The target is a DUF1311 domain-containing protein from Luteibacter anthropi.

Target sequence: MWCKSISAVLLFTTILNSSVALAKQSSADRPAEIGLRLSYQECINASGGVNPAMRDCMSVEFAFQDERLNAVYKKLMGTLVAEEKQLLRNEERSWIRHKDAACSAGDEPGQTDEVTAYDCVVIETARRAQELEHRIGK

Starting minibinder sequence: MSTAERIELLSELDRLLERAEADPTPENKAAVARSRERLERARAEHGLEDDFPGRLRYDIEQVLSA

Computed backbone of the complex, before any changes:
């Protein structure tokens, strides 16, 4: 099981100055660049590829990422003037519809399709949270 | 529910939210509350893991609690 987050596969995070070159990449390590927690990857790994167990992992991580995205959205709203608030509302409602369409499991999904779609949702939510967090720093 | 049906429900809610945000009458707020309820029922039928999107929930709360 894995995600199609091609650009989310970032590696180095902190220790590059320590002159320790981590064995990287083909290991599923850098979802951390968009803020996916290590416990998510550990949970998926421990699931042994069993669809219900993977779905449970995804549910837990989704709750975290959704709350993260919620928190930054509320923070942005608190800093914006009326016109900017309306733009952000429209932007996020459009993003919600886009995410639902893009991460669809299809018309007659099996368990694997549903799990793949849910992983897509987790990834997109984390990526969006990061995007909005970067706007706070502007 | 199907992806198309979910998209339609979300589009309806978005229109009602925009209206209630612009004109927060009790009638417009009630329409938002009914649309949210419809989405929540549709979501519950799936036993879904993905939740009602939190930003949408925030916007709804701002309208209804104002």
């Amino acid at each position: 099981m894995w995600c199609k987050s091609i650009s989310a596969v970032l590696l180095f995070t902190t220790i590059l100055n320590s002159s320790v070159a981590l064995a990287k990449q083909s290991s599923a390590d850098r979802p951390a660049e968009i803020g996916l927690r290590l416990s998510y990857q550990e949970c998926i790994n421990a699931s042994g590829g069993v669809n219900p167990a993977m779905r449970d992992c995804m549910s837990v991580e989704f709750a975290f990422q959704d709350e993260r995205l919620n928190a930054v959205y509320k923070k942005l709203m608190g800093t914006l003037v009326a016109e900017e608030k309306q733009l952000l509302r429209n932007e996020e409602r459009s993003w919600i519809r886009h995410k639902d369409a893009a991460c669809s499991a299809g018309d007659e999904p099996g368990q694997t399709d549903e799990v793949t779609a849910y992983d897509c949702v987790v990834i997109e939510t984390a990526r969006r949270a990061q995007e909005l967090e970067h706007r706070i720093g502007k | 529910m199907s992806t198309a049906e979910r998209i339609e429900l979300l589009s309806e809610l978005d229109r009602l939210l925009e209206r209630a945000e612009a004109d927060p009458t009790p009638e417009n707020k009630a329409a938002v509350a009914r649309s949210r309820e419809r989405l929540e029922r549709a979501r519950a039928e799936h036993g879904l893991e993905d939740d009602f999107p939190g930003r949408l929930r925030y916007d709804i709360e701002q309208v209804l609690s104002a």

All structures here are predicted, and every verdict on binding is computed from them rather than measured.

## Design 1

Problem: What do p.Asp14Lys and p.Asp59Gln do to the starting binder?

Solution: They are predicted to impair binding. In the binder, Asp14 (helix 1) forms salt bridges with target Arg93 and Arg97, while Asp59 (helix 3) pairs with Arg93 and hydrogen-bonds to Tyr73. The mutant cannot be placed reliably, perhaps because it loses negative charge facing these arginines. The start remains the parent, the best design so far, on which each new one is built.

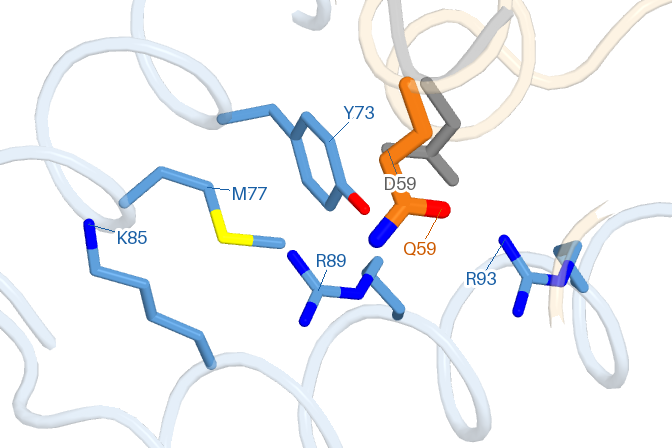
Mutation p.Asp59Gln is overlaid on the parent's pose near target Tyr73, Arg89 and Arg93, with the old side chain gray, the new orange and target residues blue. Each close-up shows one of several predicted models, with close polar atoms joined by dashes; some don't hold up in repeat predictions, and the text doesn't count them.

## Design 2

Problem: How does p.Leu56Ala in helix 3 fare?

Solution: It is computed to be unfavorable and is dropped. Leu56 rests against target Ile96, which alanine is probably too short to cover, and no dependable binding pose emerges.

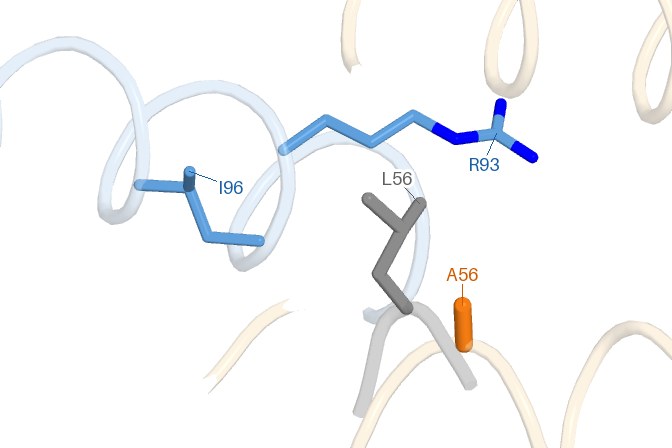
Mutation p.Leu56Ala is shown with target Arg93 and Ile96.

## Design 3

Problem: What follows from the loop mutations p.Asp50Glu and p.Asp51Tyr?

Solution: Predicted binding is about unchanged, so the parent stays. Asp50 lies near the like-charged target Asp100, whereas Glu50 packs against target Phe62, Tyr118 and Val121. However, Tyr51 gives up Asp51's contact with Phe62, and binder Arg55 loses its bonds to target Asp66 and Asn70. Gains and losses may cancel.

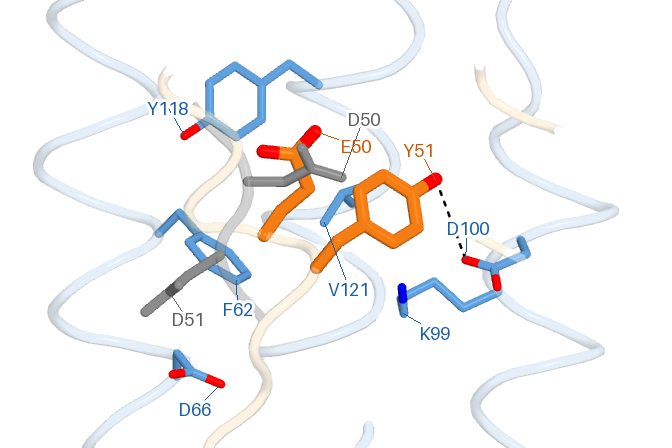
Mutations p.Asp50Glu and p.Asp51Tyr appear with target Phe62, Asp100, Tyr118 and Val121.

## Design 4

Problem: How does helix 3 respond to p.Leu56Trp and p.Asp59Tyr?

Solution: The pair is expected to reduce affinity and is discarded. Bulky rings replace the leucine on target Ile96 and the aspartate paired with target Arg93. Crowding or lost charge could be responsible, but the pose is too uncertain to tell.

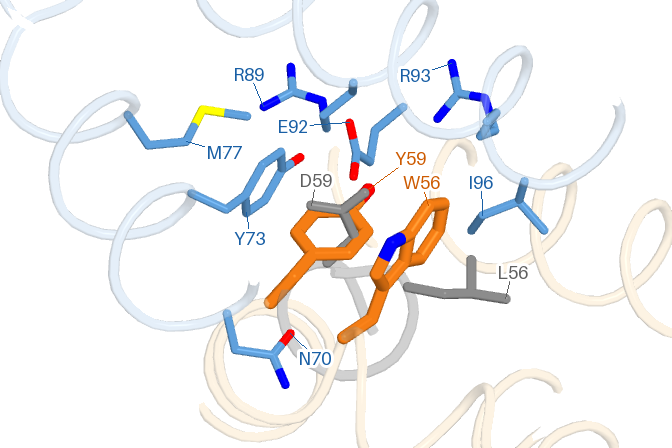
Mutations p.Leu56Trp and p.Asp59Tyr are drawn with target Tyr73, Arg93 and Ile96.

## Design 5

Problem: What is the effect of p.Ile7Gln in helix 1 with p.Arg55Gly in helix 3?

Solution: This design comes out ahead in the prediction and becomes the parent. Ile7 has no stable target contact, and Gln7 only grazes target Asp100 and Ala101. Gly55 surrenders the arginine's salt bridges to target Asp66 and Glu92 and most of its packing. Elsewhere, binder Gly47 gains a backbone hydrogen bond to target Arg55, and binder Arg57 meets target Asn70. The binder may settle better without the long side chain, but the contacts do not clearly explain the gain.

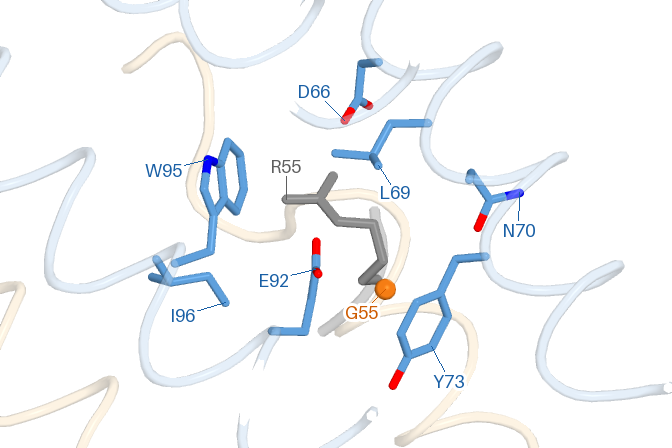
Mutation p.Arg55Gly is shown with target Asp66, Tyr73 and Glu92.

## Design 6

Problem: What happens with p.Tyr58Met in helix 3?

Solution: It is predicted to impair binding and is not kept. Tyr58 lies against target Tyr73, Lys74 and Met77. Flexible methionine probably cannot replace that broad, rigid ring, and the model finds no convincing placement.

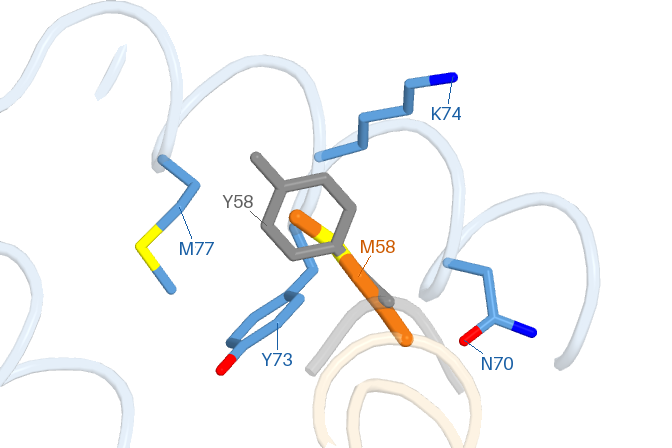
Mutation p.Tyr58Met appears with target Tyr73, Lys74 and Met77.

## Design 7

Problem: How do p.Glu49Asp in the loop and p.Gly55Gln compare with the parent?

Solution: They are expected to enhance affinity greatly, and both are carried forward. Glu49 pairs with target Arg55 and packs on Tyr118; the shorter Asp49 hydrogen-bonds to target Ser59 and Tyr118 and touches Phe62. Gln55 packs against target Leu69 and Tyr73, apparently filling space that glycine leaves empty. Binder Thr3, Arg6 and Gln7 also gain contacts at target Ser104 and Asp100, though some bonds elsewhere lapse. This design cannot divide the credit between its mutations.

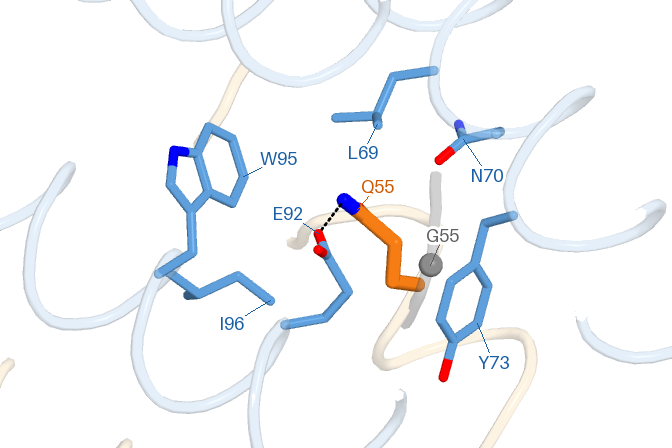
Mutation p.Gly55Gln is drawn with target Leu69, Tyr73 and Glu92.

## Design 8

Problem: What do p.Gln55Val and p.Asp59Leu do?

Solution: Together they are computed to be unfavorable, so the parent stands. Val55 still packs against target Leu69 and Tyr73. Leu59 touches target Arg89 but cannot make the aspartate's bonds to Tyr73 and Arg93, a plausible cost. Binder Tyr58 also loses target Met77.

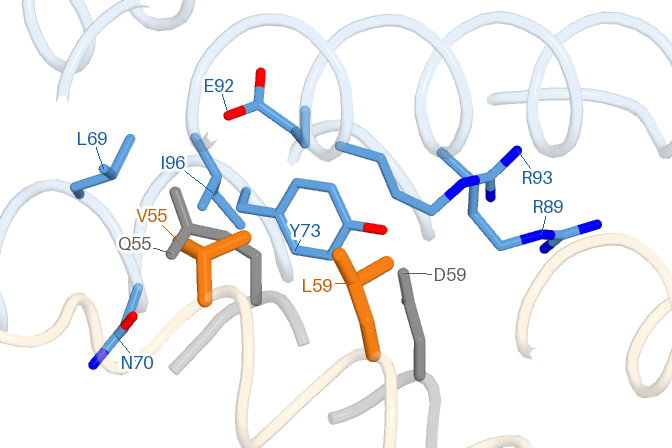
Mutations p.Gln55Val and p.Asp59Leu appear with target Leu69, Tyr73, Arg89 and Arg93.

## Design 9

Problem: What if p.Gln7Ile and p.Gln55Arg restore these starting residues?

Solution: The design comes out far behind in the prediction, and both glutamines stay. Ile7 cannot make Gln7's hydrogen bonds to target Asp100 and the backbone of Arg97. Binder Arg55 regains salt bridges to target Asp66 and Glu92, but these evidently do not guarantee a better interface.

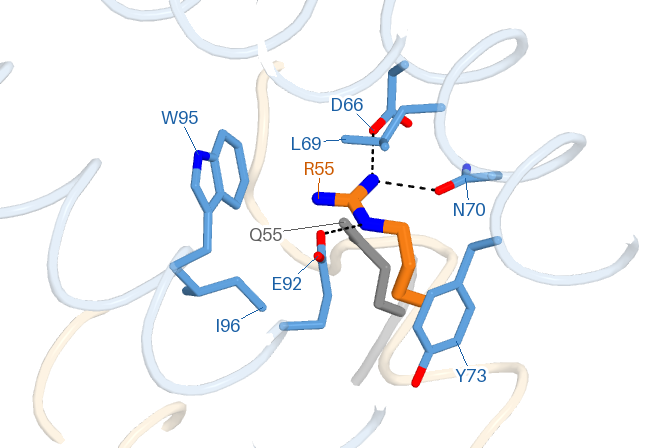
Mutation p.Gln55Arg is shown with target Asp66, Asn70 and Glu92.

## Design 10

Problem: Does p.Leu48Trp in the loop matter?

Solution: It is predicted to improve binding and gives the new parent. Neither leucine nor tryptophan contacts the target consistently, so the effect is probably indirect, perhaps through the loop's shape. Binder Asp49 now pairs with target Arg55 and packs on Tyr118, and binder Gln55 reaches target Ile96.

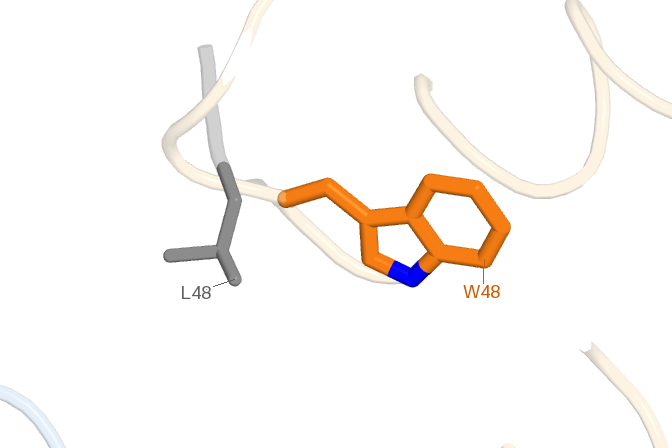
Mutation p.Leu48Trp is shown with no target residue close enough to draw.

## Design 11

Problem: How does p.Pro53Val, just before helix 3, fare?

Solution: It is expected to reduce affinity sharply and is set aside. Pro53 packs against target Ile96, whereas valine makes no lasting contact. Binder Leu10 also loses target Ile96 and Arg97, suggesting that proline's rigid ring helps position more than the loop.

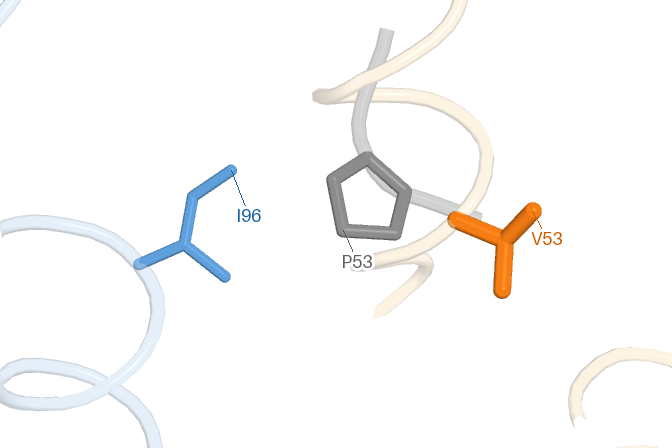
Mutation p.Pro53Val appears with target Ile96.

## Design 12

Problem: What comes of p.Asp14Val and p.Glu18Gly in helix 1?

Solution: The pair comes out behind in the prediction and is dropped. Val14 still touches target Arg93 but lacks the salt bridge to Arg97. Position 18 hardly meets the target either way, though glycine may loosen the helix. Binder Thr3 and Arg6 lose their hold on target Ser104 and Asp100.

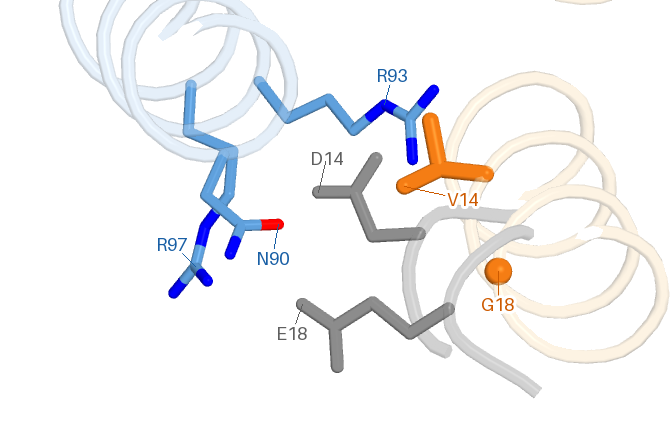
Mutations p.Asp14Val and p.Glu18Gly are drawn with target Asn90, Arg93 and Arg97.

## Design 13

Problem: What results from p.Asp50Phe in the loop with p.Gly54Gln in helix 3?

Solution: The pair is computed to be roughly neutral and is not adopted. Phe50 trades the aspartate's contacts with target Phe62 and Lys99 for packing on Val121. Gln54 hydrogen-bonds to target Asp66 and Asn70, where glycine only skims Asn70. Binder Asp49 loses its salt bridge to target Arg55, so the exchanges may balance.

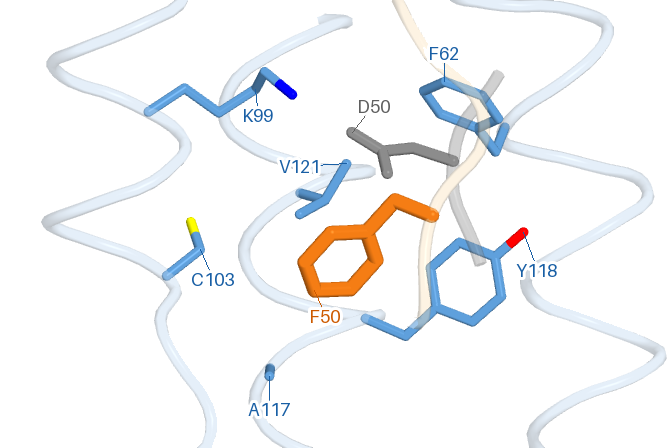
Mutation p.Asp50Phe is shown with target Phe62, Lys99 and Val121.

## Design 14

Problem: What does p.Asp49Glu do alone?

Solution: It is computed to be unfavorable, and aspartate stays. Despite its identical charge, Glu49 loses the salt bridge to target Arg55 and only brushes Tyr118. Binder Gln55 also loses target Ile96 and its hydrogen bond to Glu92. The shorter acid seems to fit this loop better.

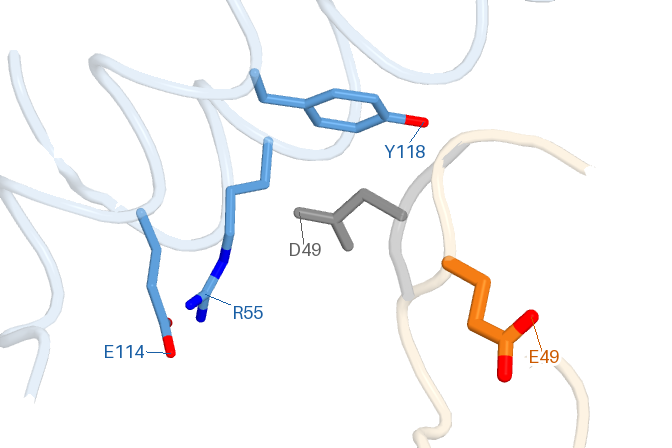
Mutation p.Asp49Glu appears with target Arg55 and Tyr118.

## Design 15

Problem: How do p.Arg6Lys in helix 1 and p.Asp59Ala compare with the parent?

Solution: They are predicted to impair binding severely, and neither is kept. Arg6 packs and pairs with target Asp100, which lysine scarcely reaches. Ala59 forfeits the aspartate's bonds to target Tyr73 and Arg93. Both helices lose polar anchors, so either mutation could be responsible.

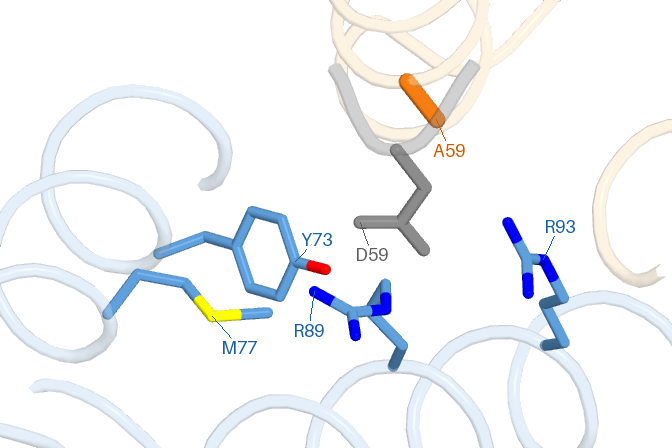
Mutation p.Asp59Ala is drawn with target Tyr73, Arg89 and Arg93.

## Design 16

Problem: What happens when p.Asp14Tyr accompanies p.Asp49Glu?

Solution: Affinity is expected to fall, so the parent stands. Tyr14 lies against target Arg93 and Arg97 without aspartate's salt bridge, and Glu49 loses hold of target Arg55 and Tyr118. Because p.Asp49Glu is unfavorable in the prediction by itself, the tyrosine's share is unclear.

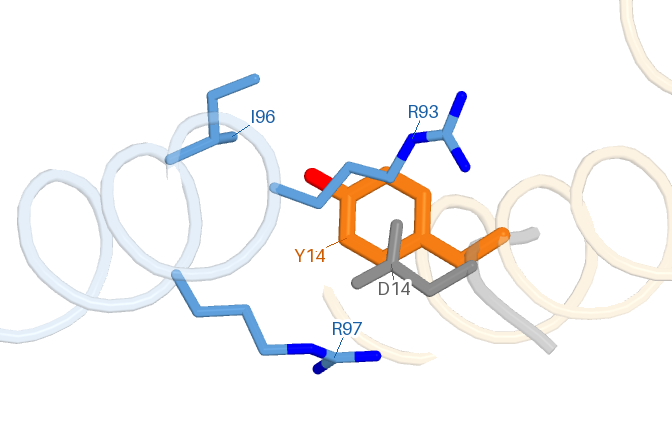
Mutation p.Asp14Tyr is shown with target Arg93 and Arg97.

## Design 17

Problem: What is the effect of p.Glu21Lys in helix 1 with p.Gln55Asn?

Solution: This design comes out far behind in the prediction and is discarded. Glu21 forms salt bridges with target Arg89 and Arg93, whereas Lys21 puts positive charge beside Arg89. The shorter Asn55 keeps the hydrogen bond to target Glu92 but loses Leu69 and Ile96. Both changes may contribute.

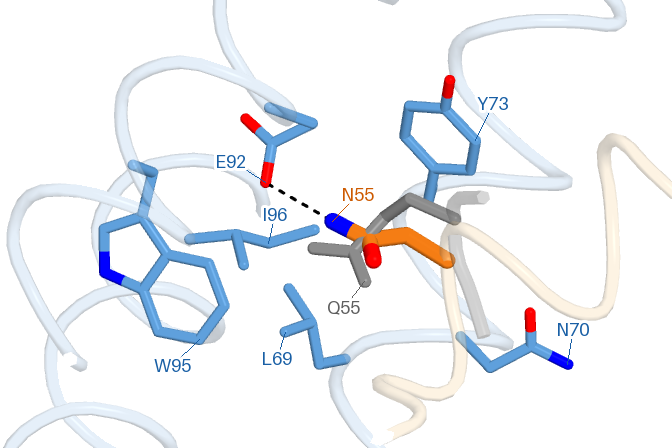
Mutation p.Gln55Asn appears with target Leu69, Tyr73, Glu92 and Ile96.

## Design 18

Problem: How does p.Glu21Arg fare alone?

Solution: It is computed to be strongly unfavorable, and glutamate stays. Arg21 still packs against target Arg89, but like charges replace the salt bridges to Arg89 and Arg93. Binder Leu10 also loses its packing. Repulsion is the likely cause, consistent with the lysine result.

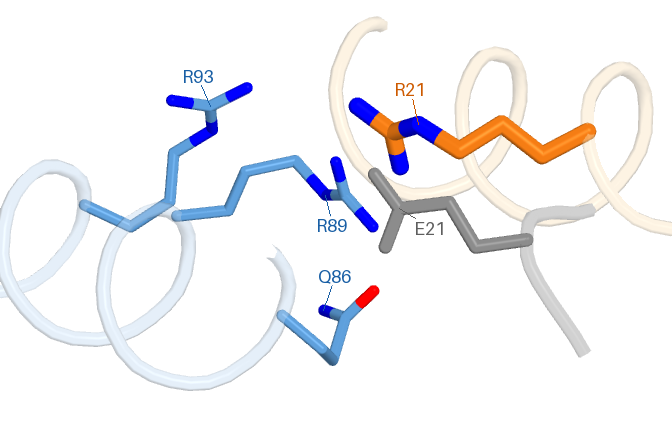
Mutation p.Glu21Arg is drawn with target Arg89 and Arg93.

## Design 19

Problem: What does p.Gly54Leu do?

Solution: It is expected to reduce affinity greatly and is not kept. Like glycine, leucine makes only glancing contact, here with target Asp66 and Asn70, while binder Gln55 loses target Glu92. Glutamine is tolerated here alongside p.Asp50Phe, so the trouble may be a branched, nonpolar side chain facing polar residues rather than size alone.

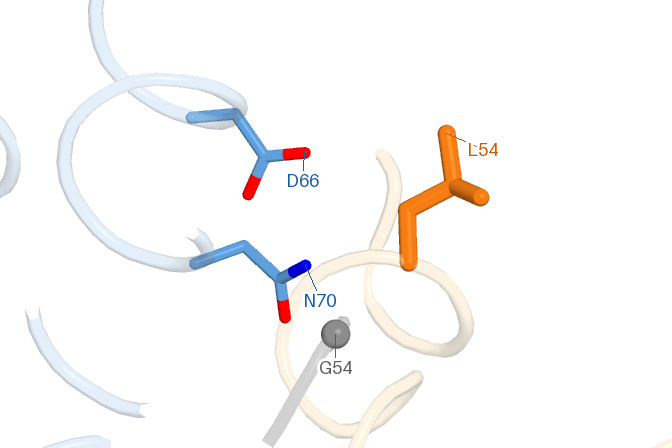
Mutation p.Gly54Leu is shown with target Asp66 and Asn70.

## What the predictions favor

Design 10 is the overall best. It carries p.Ile7Gln, p.Leu48Trp, p.Glu49Asp and p.Arg55Gln, has a confidently modelled interface and comes out far ahead of the start in the prediction.

Final sequence: MSTAERQELLSELDRLLERAEADPTPENKAAVARSRERLERARAEHGWDDDFPGQLRYDIEQVLSA

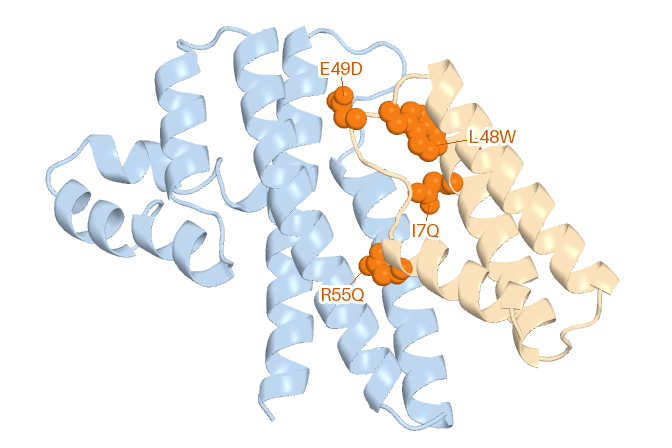
The final complex shows the target in pale blue, the binder in pale orange and side chains that differ from the start as orange spheres.

The predictions favor binder acids at 14, 21 and 59, facing target Arg89, Arg93 and Arg97. The evidence is clearest at 21, since 14 and 59 change only alongside other positions. Binder Arg6 and Gln7 supply polar partners for target Asp100.

For packing, the models favor binder Pro53 and Leu56 on target Ile96, joined by binder Leu10, and an aromatic Tyr58 against target Tyr73, Lys74 and Met77. Glutamine at 55 combines packing with a hydrogen bond to target Glu92, though it is never tested alone. In the loop, a short acid at 49 suits target Arg55 and Tyr118, and tryptophan at 48 appears to help indirectly. Positions 50 and 51 seem more permissive.

The predictions argue against positive charge at binder position 21, removing the acids at 14 and 59, lengthening Asp49, trimming Leu56, replacing Pro53 or Tyr58, and placing leucine at 54.